# Side-chain swaps in a minibinder against a DUF2442 domain-containing protein

A lone aspartate sits amid the tyrosines of one helix in our target, a DUF2442 domain-containing protein. An 85-residue minibinder lays its two helices across this helix and a nearby loop.

Target: MDRLISCEFNMDNACVELKFANGSMIAIDTIAVENEVADNIYQRSELDYLIYNDPIGYADLILNGNPEIYLKTVTECKPLD

Starting binder: SLEMKMRLAKLLKNMKEAFKKSKVRFPQVLEDTRKEFKEQGKSEKELEETIARRKKKHKEIKAHVKTKLKWKQELYDEVDRELNQ

A model of the two together, with the target as the first chain:
């Protein structure tokens, strides 16, 4: 139904913005999400990696996934490796 | 590890690029806002208040990103030192 046209990080308001073919938009406040789900500096870095390198993956994680579980999993296995 | 160093380098590059793009683009964003308010017939008071709020938020976000860049650069330097011993 709603086809995704673009998914980009907008640094002017710190949001990952999703724009859909029907003209609707979702804005994910990345600062608010970070403060809600990240427990440490490594988890904050993993969120930033998605935001700046894979904003589509970031949006999918936040809207459809479990970001707290994801961040715990990826940082427990490779804190320095 | 080398993988961690490479991931940090890519992250730093992309964050710096986004920071530079935002710095160049933001003055135009403000001018576009002025044009839109004039076309909509909004008051000068509404325009000035909106411009002030957007400048303040932009400054706060820029400061936050600068802090993140400093932290990530320090982490990169630490990983690089460990790899070179």
């Amino acid at each position: 139904m709603d086809r995704l046209i673009s998914c980009e990080f907008n640094m002017d308001n710190a949001c990952v913005e999703l724009k859909f073919a029907n003209g609707s938009m979702i804005a994910i406040d990345t600062i608010a999400v970070e403060n809600e789900v990240a427990d440490n500096i490594y988890q904050r870095s993993e969120l930033d990696y998605l935001i700046y390198n894979d904003p589509i993956g970031y949006a999918d994680l936040i809207l459809n996934g479990n970001p707290e579980i994801y961040l715990k999993t990826v940082t427990e296995c490779k804190p320095l490796d | 590890s080398l993988e961690m160093k490479m991931r940090l380098a890519k992250l730093l590059k992309n964050m710096k690029e986004a920071f530079k793009k935002s710095k160049v683009r933001f003055p135009q964003v403000l001018e576009d806002t002025r044009k839109e308010f004039k076309e909509q017939g909004k008051s000068e008071k509404e325009l000035e208040e909106t411009i002030a709020r957007r400048k303040k938020k932009h400054k706060e976000i820029k400061a936050h990103v600068k802090t993140k860049l400093k932290w990530k650069q320090e982490l990169y330097d630490e990983v690089d030192r460990e790899l070179n011993q």

That aspartate, the target's Asp48, pairs with binder Lys68 and Lys72 at the outset. All structures and binding outcomes here are computed, not measured. Each mutant is compared with the parent, the best design so far, and swaps are always in the binder.

1. Lys10 to Asn and Phe26 to Arg alter the first helix, where Lys10 leans on target Asn53 and Phe26 grazes target Asp12. Together they are predicted to impair binding severely, and the parent stays. The mutant has no reliable bound pose, so neither swap can be singled out.

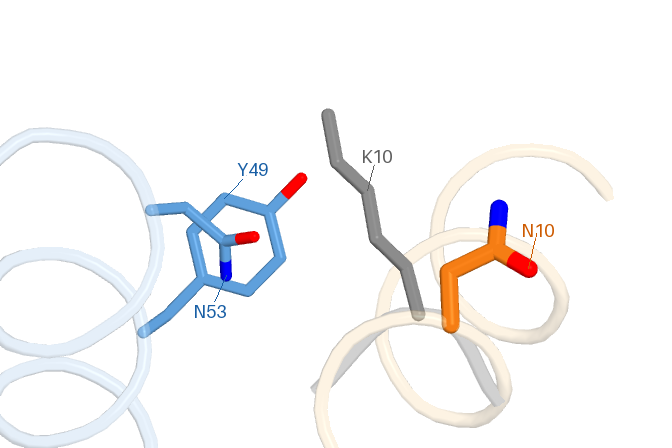
Lys10 to Asn, overlaid on the parent's pose near target Tyr49 and Asn53, with the old side chain gray, the new one orange and target residues blue. Dashes in these pictures mark polar contacts in a single prediction; a bond that most other predictions lack is treated as absent in the text.

2. Leu8 to Val changes a residue with no steady contact, and Phe26 to Tyr adds a hydroxyl to the ring grazing target Asp12. The prediction is essentially no change, and neither is kept. Val8 brushes target Leu80 and Tyr26 settles against Asp12, apparently too peripherally to matter.

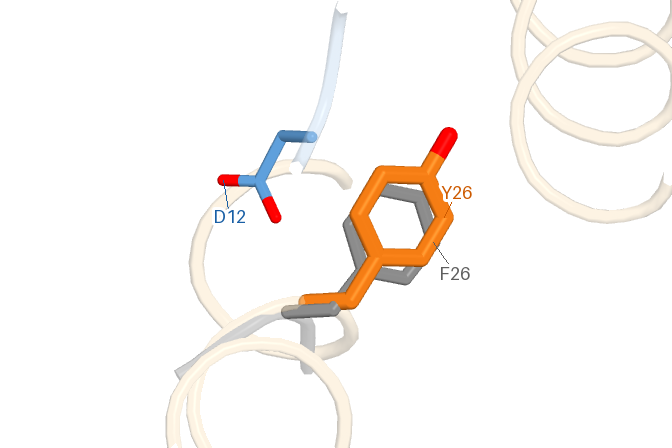
Phe26 to Tyr beside target Asp12.

3. Ser22 to Val replaces a residue that touches target Met11 and hydrogen-bonds to target Asp12. The modelled binder probably holds less tightly, so serine stays. No dependable pose emerges, but valine lacks the hydroxyl, and its branch may crowd the loop.

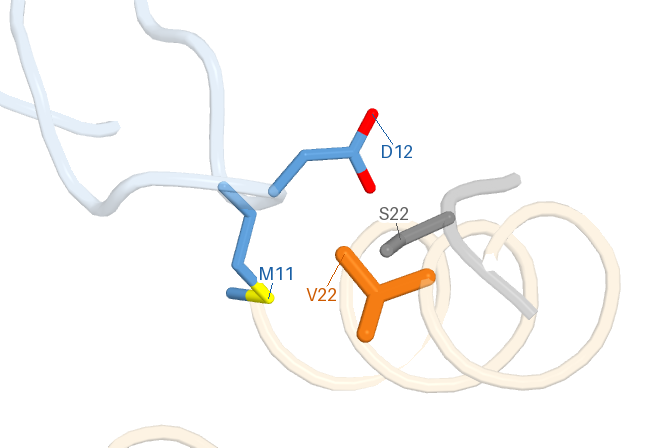
Ser22 to Val beside target Met11 and Asp12.

4. Ser1 to His and Leu8 to Asn change two residues without steady target partners. Binding is expected to hold, and the parent stays. Neither new side chain finds a partner, which probably explains the indifference.

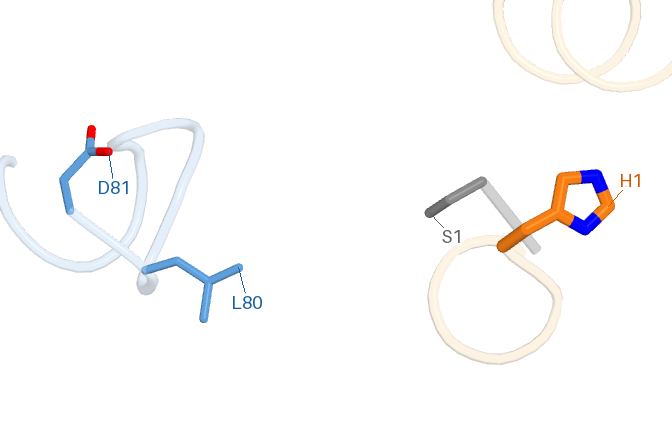
Ser1 to His near target Leu80 and Asp81.

5. His64 to Asn shrinks a second-helix residue resting on target Ile31. The predicted interface is about as good as the parent's, and histidine stays. Asparagine only skims Ile31, suggesting that this contact contributes little.

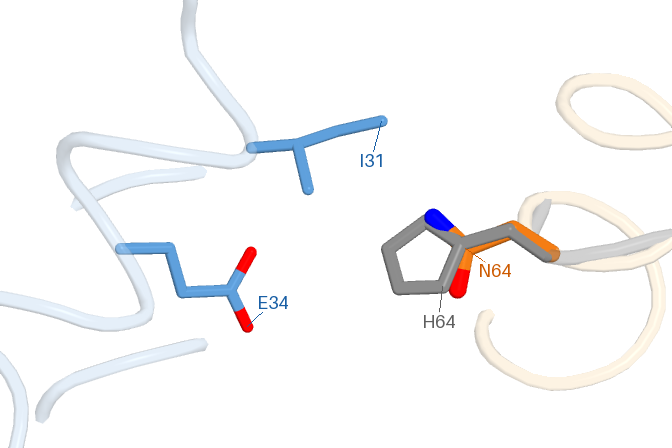
His64 to Asn with target Ile31 and Glu34.

6. Lys57 to Arg changes a second-helix residue that just reaches target Asn13. This mutant is predicted to bind more avidly and becomes the parent. Arg57 forms a salt bridge with Asp29 on a target strand, plausibly because its guanidinium reaches farther than lysine's amine.

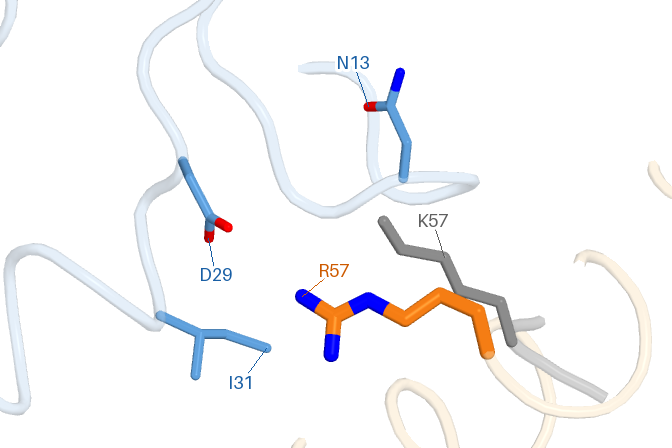
Lys57 to Arg with target Asn13, Asp29 and Ile31.

7. His58 to Phe alters the next residue, which lightly touches target Asp12. The swap has no appreciable effect on predicted binding and is dropped. The phenyl ring lies more fully against Asp12, but a nonpolar ring presumably offers a carboxylate little.

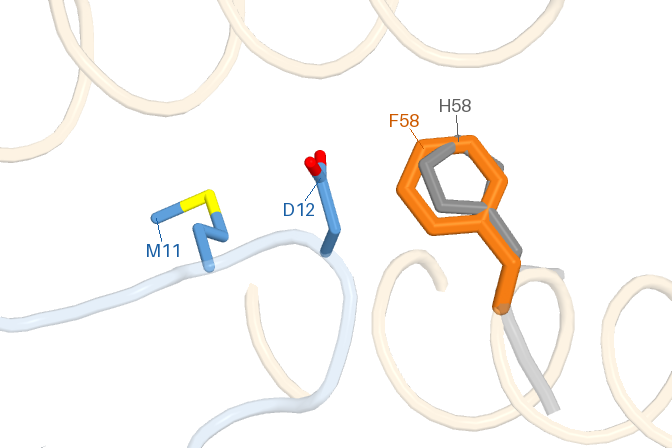
His58 to Phe beside target Met11 and Asp12.

8. Lys72 to Tyr replaces a second-helix lysine that hydrogen-bonds to target Ser45 and forms a salt bridge with target Asp48. The computed result is a large gain, and this becomes the parent. Tyr72 fits against the target's Ile41, Ser45 and Asp48, hydrogen-bonding to Asp48 and to the backbone of Arg44 and Ser45. The ring probably buries more surface while its hydroxyl satisfies polar partners. Elsewhere, binder Ser1, Met4 and Leu11 pick up target Asp81, Tyr42 and Ser45 respectively, while binder Arg25 and Arg57 lose their salt bridges.

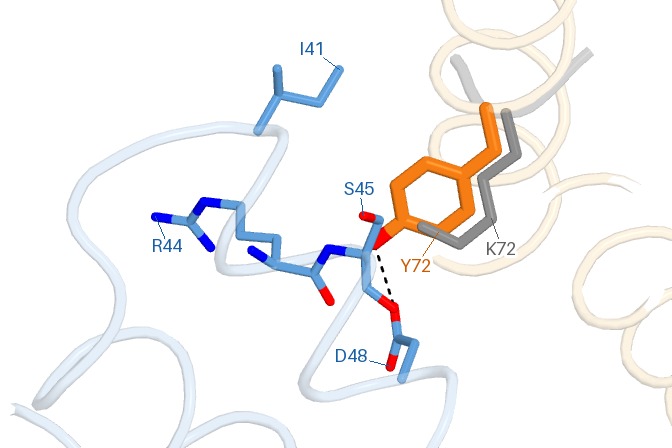
Lys72 to Tyr among target Ile41, Arg44, Ser45 and Asp48.

9. Ala18 to Leu enlarges a first-helix residue touching target Tyr52. The modelled binder probably holds just as tightly, and alanine stays. Leucine reaches target Phe9 and Met11 as well as Tyr52, so the contacts do not explain the flat result.

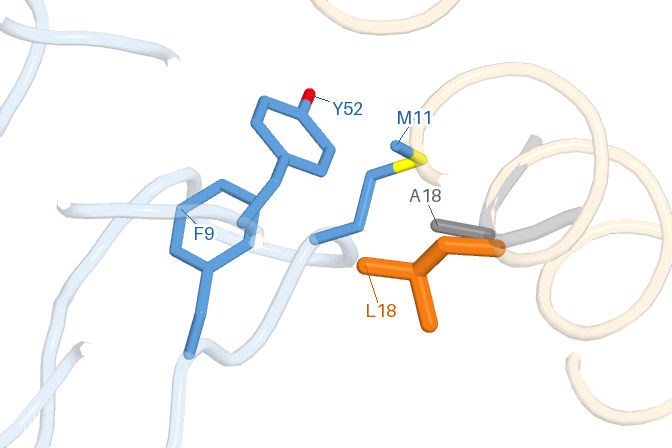
Ala18 to Leu with target Phe9, Met11 and Tyr52.

10. Asn14 to Glu comes with Ile61 to Val. Asn14, on the first helix, hydrogen-bonds to target Asn53, while Ile61, on the second, covers target Met11, Asn13 and Ala14. Binding is expected to rise, and both swaps are carried forward. Glu14 keeps the hydrogen bond and also lies against target Tyr52, Val61 keeps isoleucine's partners, and binder Lys10 gains a hydrogen bond to Asn53. Glutamate's reach or valine's smaller bulk could be responsible, but neither is tested alone.

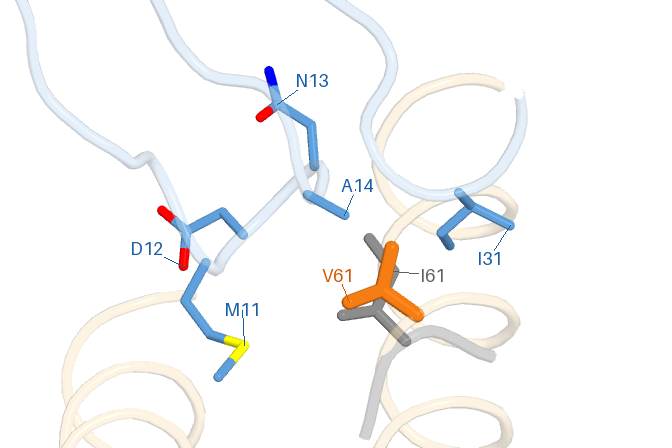
Ile61 to Val with target Met11, Asp12, Asn13, Ala14 and Ile31.

11. Arg57 to Lys restores the original residue. In this parent, arginine touches target Asn13, hydrogen-bonds to its backbone and again pairs with target Asp29. The predicted interface is likely equal to the parent's, and arginine stays. Lysine retains only the contact with Asn13, so arginine's earlier advantage seems to depend on the rest of the interface.

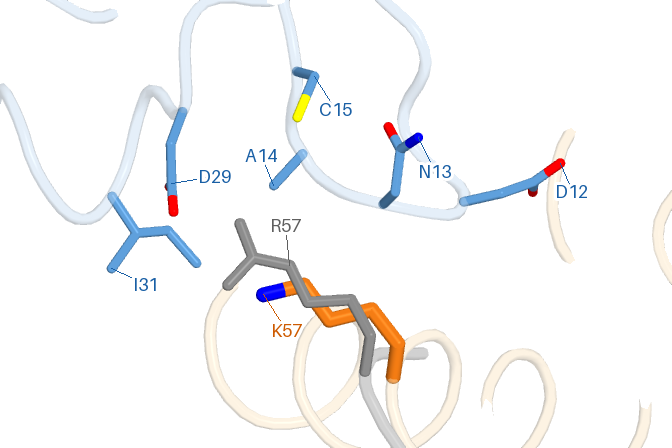
Arg57 to Lys near target Asn13, Asp29 and their neighbours.

12. Arg57 to Glu reverses the charge facing target Asn13 and Asp29. By prediction, this mutant should bind much as the parent does, and it is not kept. Glutamate merely brushes target Asp12 and Asn13, further suggesting that the salt bridge is now dispensable.

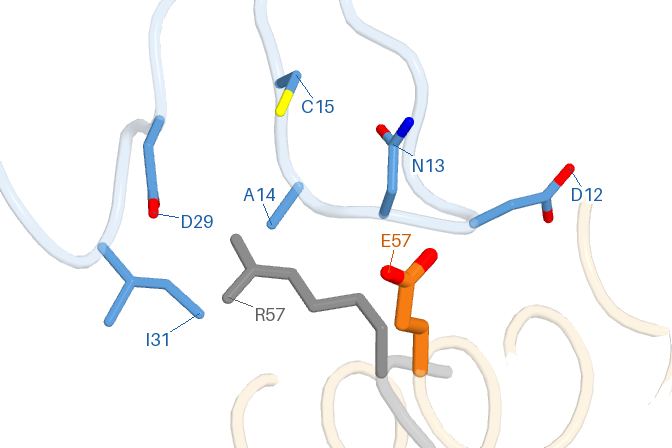
Arg57 to Glu near target Asp12, Asn13 and Asp29.

13. Trp71 to Asp removes a large second-helix ring lying on target Ile41 and Arg44. The swap leaves computed binding about the same, and tryptophan stays. Aspartate hardly reaches Ile41, but binder Leu75 now meets that residue and may compensate.

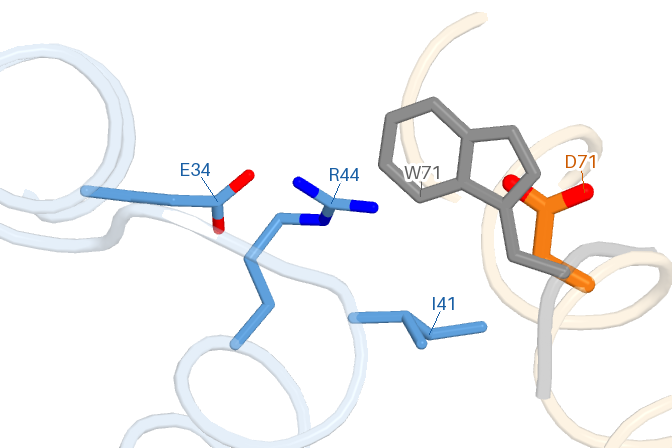
Trp71 to Asp with target Glu34, Ile41 and Arg44.

14. Leu11 to Tyr is paired with Arg57 to Leu. Leu11, on the first helix, nestles among target Ser45, Asp48, Tyr49 and Tyr52, while Arg57 engages target Asn13 and Asp29. The prediction is a large loss, and both are dropped. Tyr11 only grazes Tyr49, and Leu57 touches Asn13 without arginine's polar bonds. Disrupted central packing is a plausible cause, though this pair alone cannot apportion the loss.

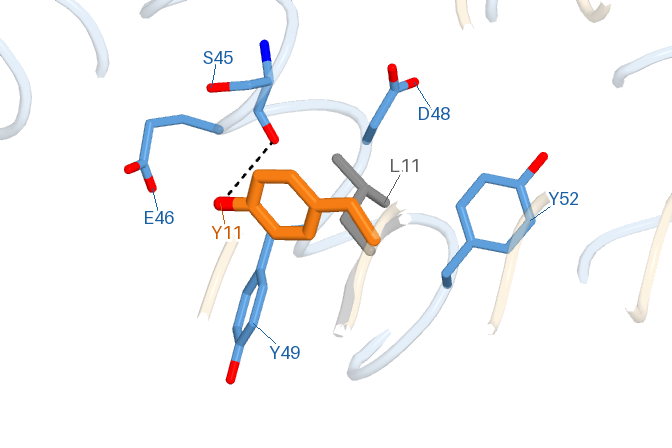
Leu11 to Tyr in the double mutant, with target Ser45, Glu46, Asp48, Tyr49 and Tyr52.

15. Leu11 to Tyr now comes alone, in the same hollow on the target helix. The modelled binder probably holds less tightly, so leucine stays. Tyrosine touches target Ser45 and Tyr49 and hydrogen-bonds to their backbones, but gives up Asp48 and Tyr52, as though too bulky to sit where leucine does. The loss is smaller than the double mutant's, suggesting that Leu57 adds a cost in that setting.

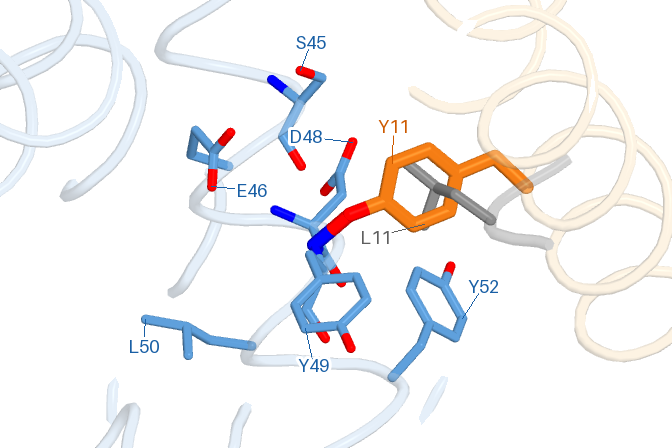
Leu11 to Tyr alone, with target Ser45, Asp48, Tyr49, Tyr52 and their neighbours.

16. Leu8 to Tyr enlarges a residue that now skims target Ser45. Binding is expected to hold, and the parent stays. Tyrosine makes only glancing contact with target Tyr42 and Ser45, consistent with a rim position that also tolerates valine and asparagine.

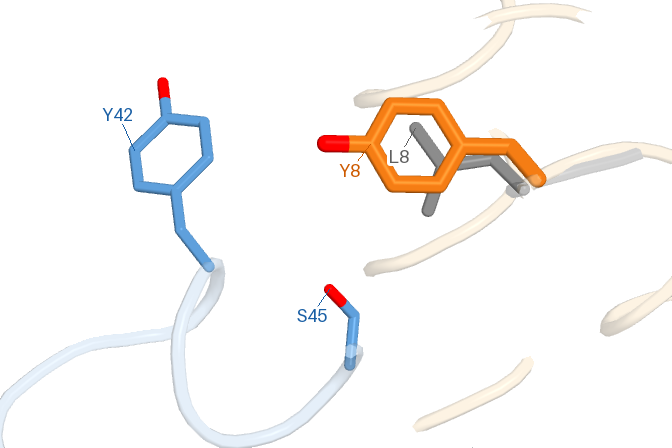
Leu8 to Tyr near target Tyr42 and Ser45.

The best design overall is mutant 10, which carries Asn14 to Glu, Lys57 to Arg, Ile61 to Val and Lys72 to Tyr. Its interface is confidently modelled, and it is predicted to bind far better than the start.

Final binder: SLEMKMRLAKLLKEMKEAFKKSKVRFPQVLEDTRKEFKEQGKSEKELEETIARRKKRHKEVKAHVKTKLKWYQELYDEVDRELNQ

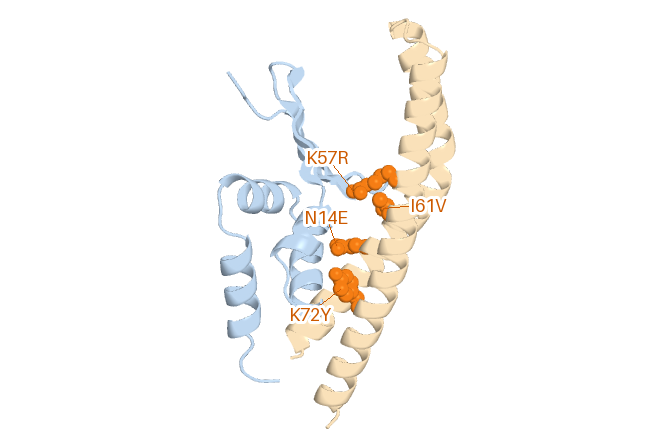
The final complex, with the target pale blue, the binder pale orange and side chains that differ from the start as orange spheres.

The predictions favor a binder that fits closely around the target helix bearing Asp48. Binder position 72 does much better with tyrosine, which combines packing and hydrogen bonding, than with lysine. Position 11 prefers leucine's compact, nonpolar shape against target Tyr49 and Tyr52. Binder Arg7 and Lys68 flank this core with salt bridges to the target's acidic residues, though their importance is untested.

At the target's Met11 and Asp12 loop, the predictions favor a small hydrogen-bonding serine at binder position 22. Binder Glu14 and Val61 are favored as a pair, while Arg57 helps early but later gives way to lysine or glutamate at little cost. Binder positions 1, 8, 18, 58, 64 and 71 tolerate the swaps tried, and extra contact there brings no clear predicted gain. The changes to avoid are tyrosine at 11, especially alongside leucine at 57, valine at 22, and the combination of asparagine at 10 with arginine at 26.